# Shaping a nanobody against a bacterial thioesterase

The starting design is a nanobody that sits across a helix of its target, a thioesterase from Pseudomonadota, with CDR2 reaching toward the neighbouring strands. The structures and outcomes here all come from a prediction model, and real binding may differ.

Target: MGHMNVMYYINFFDQASCHALSACGYKWTEMGDQNMGFADVKHTVEYKGEQKVGSPIVVESCVTRRGRTSLTLKHRMTNAETGELAATMEVITIHFDLAARKPVPLREDTIELIDSLLVENPED

Starting nanobody: QVQLQESGGGSVQAGGSLTLSCAASGYTSDILVMGWFRQAPGKENEGVAAISTYFGTTTYADSVKGRFTISRDNAKDTVYLRMNSLKPEDTAIYYCASLTKGSPSGGAPSYWGQGTQVTVSS

Predicted starting complex, target first:
Amino acid sequence: MGHMNVMYYINFFDQASCHALSACGYKWTEMGDQNMGFADVKHTVEYKGEQKVGSPIVVESCVTRRGRTSLTLKHRMTNAETGELAATMEVITIHFDLAARKPVPLREDTIELIDSLLVENPED
Amino acid sequence: QVQLQESGGGSVQAGGSLTLSCAASGYTSDILVMGWFRQAPGKENEGVAAISTYFGTTTYADSVKGRFTISRDNAKDTVYLRMNSLKPEDTAIYYCASLTKGSPSGGAPSYWGQGTQVTVSS
Repeated sequence: MGHMNVMYYINFFDQASCHALSACGYKWTEMGDQNMGFADVKHTVEYKGEQKVGSPIVVESCVTRRGRTSLTLKHRMTNAETGELAATMEVITIHFDLAARKPVPLREDTIELIDSLLVENPED
Repeated sequence: QVQLQESGGGSVQAGGSLTLSCAASGYTSDILVMGWFRQAPGKENEGVAAISTYFGTTTYADSVKGRFTISRDNAKDTVYLRMNSLKPEDTAIYYCASLTKGSPSGGAPSYWGQGTQVTVSS
């Protein structure tokens, strides 16, 4: 059934964003306890090739820009069996106080780590 | 263990607007993604829009980009599909679907609603 493609891709990209933010020092469990999170404000998705349900998928992620409250992430989804590029997503996401419902600056203690992960001109 | 109930379907003239709702109940904390699919007469089921639980990541079919907006009310476990600038080709049964924890990676949506009819006349 063709309708799986939308949810399948978005779930993988959502998990990739969790992992990328964790690598940036934002552990998912700690953010929930602090009533903090990230909110996506822009997605650019390019679908490169259909994948069957159950395909072995790998997502590679990088940070391409750091702002005061924001990160731009790039995700690259490939089929691990065939090597085929399945999809890419660029996302702008905002550090967000969930209680106050407003953007807040990235934590000062994460800036050096984030900058060490920056990739200015990622392939694809 | 998750039940989905759509509402808000109906008939509108071309160029009009309509908002669909999908209320989730049951084990809603297990939901990873909610989305909308549609099936027009004689056509295959088509993904329309989806929104993720963690970041609210959204995606849209090319045919609806700029016209449809998916959003979510976490307090009510409800997703909405606001459909603007409707065209006769948007006529279909619209189904809400969810993907939950515990499904095989890349598996089919775990739960489906019963569908709501949208009809757009010239």

Residues are numbered sequentially along each chain, without an antibody numbering scheme. The binder's V33, F37, L99 and P109 gather around target M7. In CDR2, S52, Y54, F55 and T57 hydrogen-bond to target D14, while T59 rests on target V6 and I10. Each mutant is built on and compared with the baseline, the best design so far.

## 1. T57→R + A108→I

With T57→R + A108→I, predicted binding is improved. In CDR2, threonine touched target I10 and H43 and hydrogen-bonded to D14. Arginine reaches further, forming salt bridges with target D14 and D40, hydrogen-bonding to S17 and the F13 backbone, and lying against M89. A long, positive side chain seems well suited to this acidic spot, though CDR3's I108 may also help through a new contact with target V53. Both changes are kept.

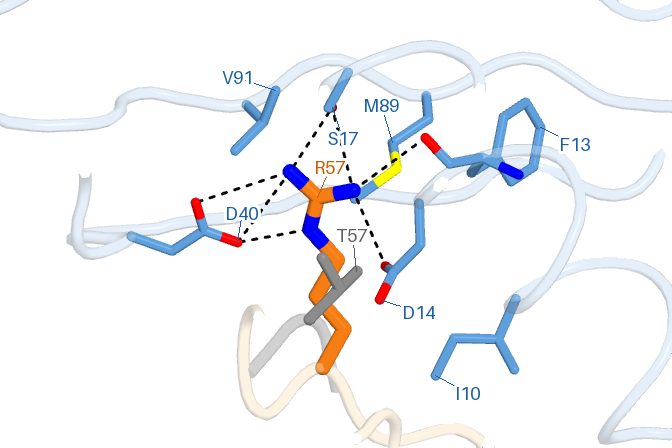
T57→R near target D14, S17 and D40, with the old side chain in gray, the new one in orange and target residues in blue. In every panel, a dashed line is a polar contact in that particular model; the discussion ignores those that don't recur across predictions.

## 2. T59→L

T59→L is predicted to bind more tightly and becomes the baseline. Leucine keeps threonine's contacts with target V6 and I10 and adds Y9 and V45. This patch is largely nonpolar, so a longer hydrocarbon side chain probably covers it better.

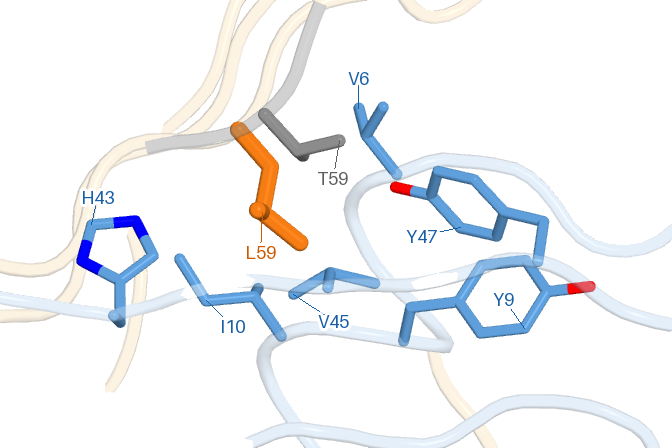
T59→L among target V6, Y9, I10 and V45.

## 3. A50→L + G107→P

A50→L + G107→P is far less likely to bind, by the model, which cannot place it reliably on the target. CDR2's A50 sat against target V6 and I10, and CDR3's G107 grazed M7 and Y8. Leucine may crowd the helix, or proline may distort the loop. Neither is kept.

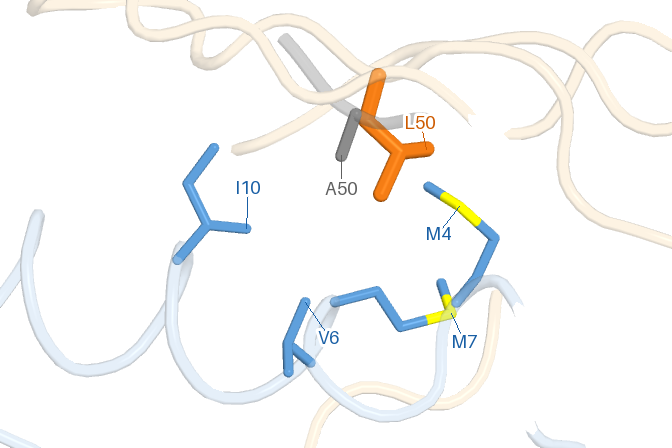
A50→L beside target V6, M7 and I10.

## 4. L99→I + G106→S

L99→I + G106→S leaves predicted binding essentially unchanged. In CDR3, isoleucine keeps the contact with target N11 and adds M7. Serine loses glycine's backbone hydrogen bond to N11 and only brushes target Y8. Gain and loss may cancel, and the baseline stays.

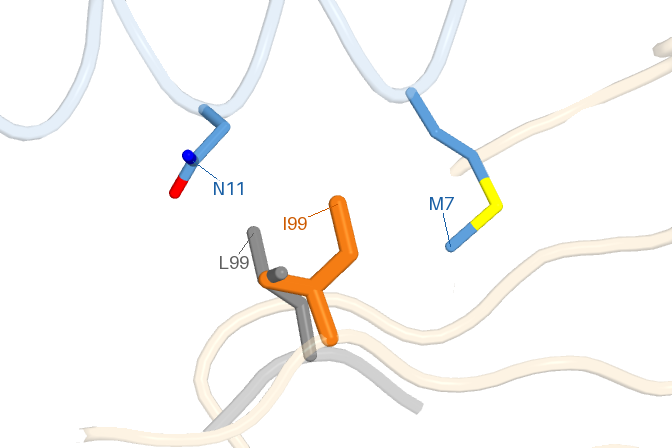
L99→I beside target M7 and N11.

## 5. V33→N + G107→S

Predicted affinity rises with V33→N + G107→S, and both carry forward. CDR1's valine touched target M7 and I10, whereas asparagine touches only I10. S107 makes no consistent contact where glycine skimmed the helix, and the binder's G106 loses its hydrogen bond to target N11. These contacts do not explain the improvement.

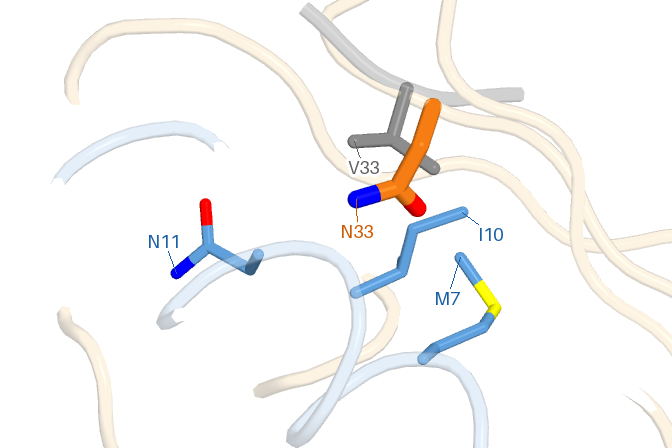
V33→N near target M7, I10 and N11.

## 6. T53→F + Y54→R

T53→F + Y54→R is predicted to be beneficial. CDR2 position 53 has no lasting target contact as either residue. At 54, tyrosine lay against target W28, and arginine touches both W28 and C18. Next door, the binder's F55 gains a contact with target F38 and trades packing on D40 for a backbone-to-backbone hydrogen bond. The loop may be settling more snugly, though neither change can be credited alone. Both enter the baseline.

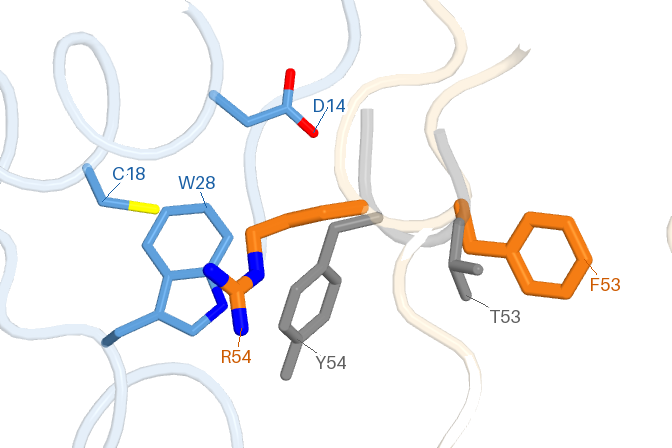
Y54→R and T53→F with target D14, C18 and W28.

## 7. R57→T + L59→T

Under R57→T + L59→T, predicted affinity falls sharply, and the baseline stands. T57 hydrogen-bonds to target D40 but lacks arginine's salt bridges and its bonds to F13 and S17. T59 hydrogen-bonds to the target V6 backbone but gives up Y9 and V45. The binder's Y60 also loses its backbone hydrogen bond to target Y47. Either shortened side chain could be responsible.

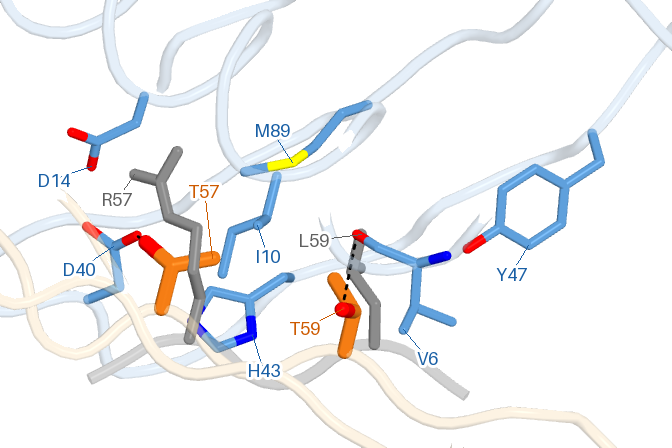
R57→T and L59→T with target V6, I10, D14, D40 and Y47.

## 8. L59→T

L59→T alone is predicted to bind much more weakly and is set aside. Threonine again bonds to the target V6 backbone, but of leucine's nonpolar contacts only I10 survives, and the link from binder Y60 to target Y47 disappears. Losing leucine is thus enough for a large drop even with R57 present, probably because a hydrogen bond cannot replace that nonpolar cover.

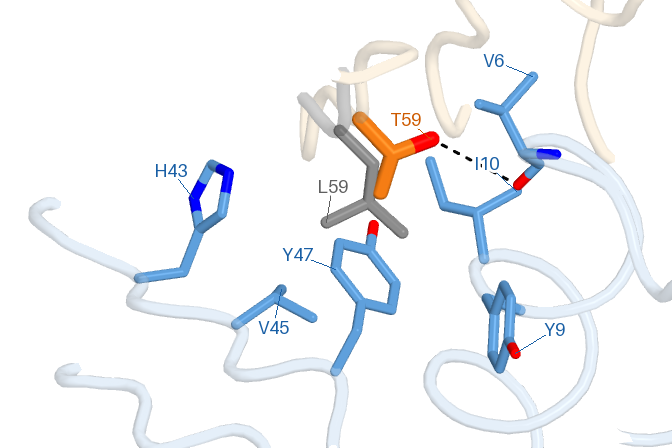
L59→T among target V6, Y9, I10, V45 and Y47.

## 9. D30→G + K101→L

D30→G + K101→L is predicted to be roughly neutral and is not adopted. Neither CDR1 position 30 nor CDR3 position 101 engages the target consistently, before or after, which probably explains why removing their charges matters little.

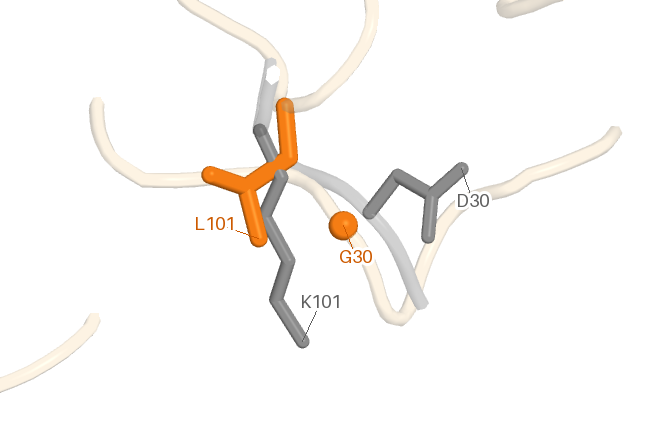
D30→G and K101→L, with no target residue close enough to draw.

## 10. N33→I + S52→H

Predicted binding is greatly reduced by N33→I + S52→H, and no dependable complex emerges. N33 touched target M7 and I10, while CDR2's S52 tucked against I10 and hydrogen-bonded to D14. Histidine may be too bulky for that space, although isoleucine could share the blame. The baseline remains.

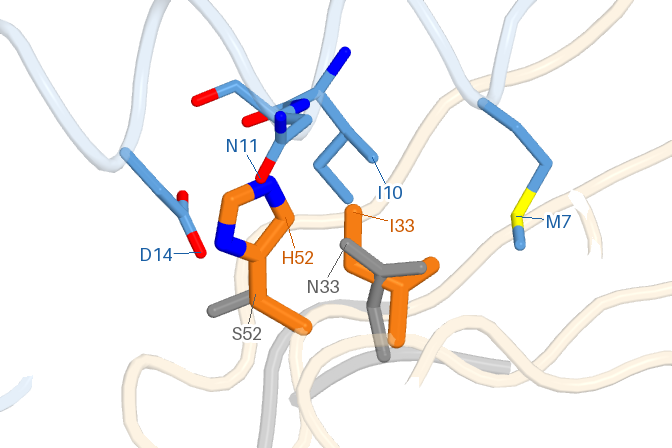
N33→I and S52→H, overlaid on the baseline's pose, with target M7, I10, N11 and D14.

## 11. G35→L + S52→N

G35→L + S52→N is much less likely to bind, by the model, and is discarded. Its placement is uncertain. Asparagine is polar but may be too long to reproduce serine's bond to target D14. Leucine also adds bulk in CDR1, where glycine only just reached target M7.

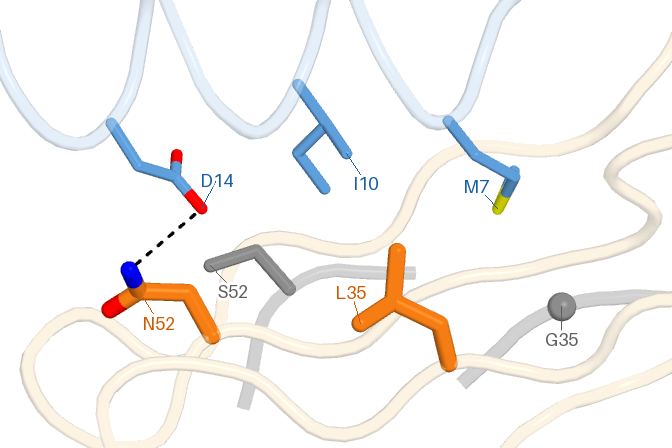
S52→N and G35→L near target M7, I10 and D14.

## 12. S52→I + F55→N

S52→I + F55→N is predicted to be strongly deleterious, with no convincing binding position, and is dropped. Isoleucine's side chain cannot hydrogen-bond to target D14. Asparagine replaces a ring that spanned target D14, S17, C18, L21, W28 and F38. All three replacements of S52 have now fared badly, suggesting a need for its small hydroxyl side chain, but each came with a second change.

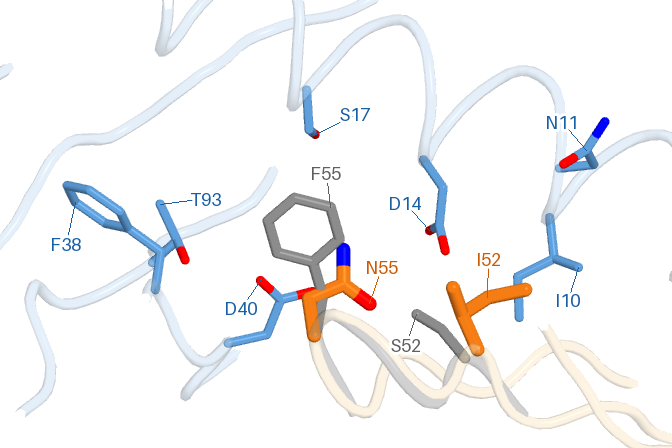
F55→N and S52→I, overlaid on the baseline's pose, with target I10, D14, S17, F38 and D40.

## 13. I51→L + R57→F

I51→L + R57→F is predicted to bind more weakly, so the baseline holds. CDR2 position 51 merely grazes target I10 either way. F57 fills much of arginine's site, against target I10, F13, D14, H43 and M89, but forms none of its salt bridges or hydrogen bonds. The binder's R54 picks up a salt bridge to target D14, apparently without making up the loss. Bulk alone seems insufficient at 57.

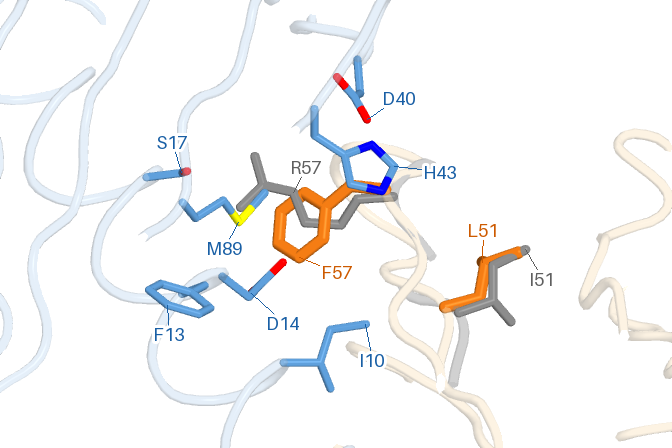
R57→F and I51→L with target I10, F13, D14, D40, H43 and M89.

## 14. I51→A + T58→S

With I51→A + T58→S, predicted binding is about the same, and neither is retained. Alanine skims target I10 as isoleucine did. CDR2 position 58 hydrogen-bonds to target H43 through its backbone, which serine does too. These side chains appear to contribute little.

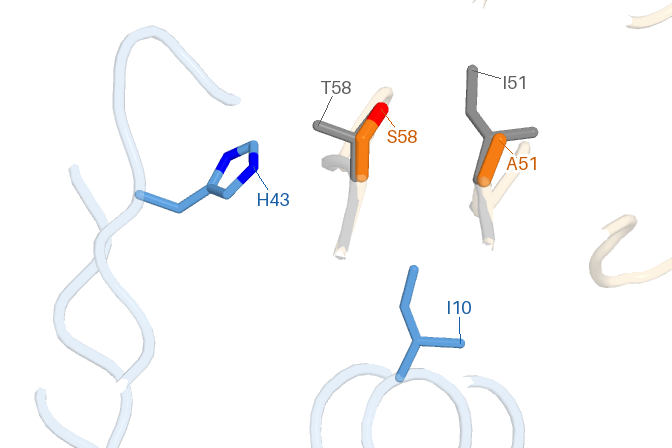
T58→S and I51→A near target I10 and H43.

## 15. G35→L + R54→H

Predicted affinity falls steeply with G35→L + R54→H, and both are rejected. Histidine hydrogen-bonds to target W28 but loses C18. L35 now presses on target M7, while the binder's N33 and F37 lose that contact and A50 loses target V6. Leucine may be nudging the helix aside, which would also fit mutant 11, though it is never tested alone.

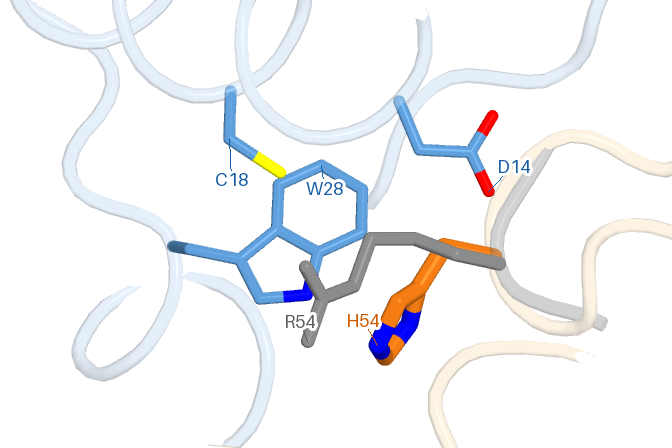
R54→H beside target D14, C18 and W28.

## What this target wants

The best design is mutant 6, carrying V33→N + T53→F + Y54→R + T57→R + T59→L + G107→S + A108→I. Its interface is modelled with confidence, and it is predicted to bind far more tightly than the start.

Final nanobody: QVQLQESGGGSVQAGGSLTLSCAASGYTSDILNMGWFRQAPGKENEGVAAISFRFGRTLYADSVKGRFTISRDNAKDTVYLRMNSLKPEDTAIYYCASLTKGSPSGSIPSYWGQGTQVTVSS

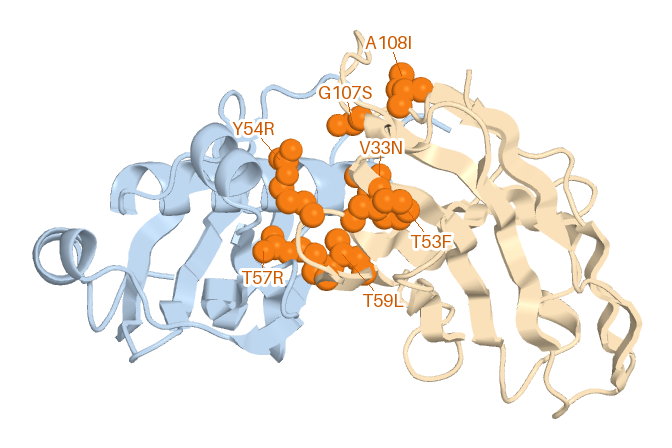
The final complex, with the target in pale blue, the binder in pale orange and side chains that differ from the start as orange spheres.

The predictions favor an interface carried by CDR2. The clearest preference is leucine over threonine at binder position 59, covering target V6, Y9, I10 and V45. Paired changes also point to a long, positive side chain at 57 for target D14 and D40, a small hydroxyl at 52 for D14, and a broad nonpolar ring at 55. Arginine at 54 fits beside target C18 and W28, while the binder's N33, F37 and CDR3 hold the helix around target M7 to N11.

Binder positions 30, 51, 58 and 101 look tolerant. The predictions argue against shortening 59, removing the charge at 57 and, more tentatively, putting proline at 107 or adding bulk at 35, 50 or 52, where the nanobody lies close to the helix.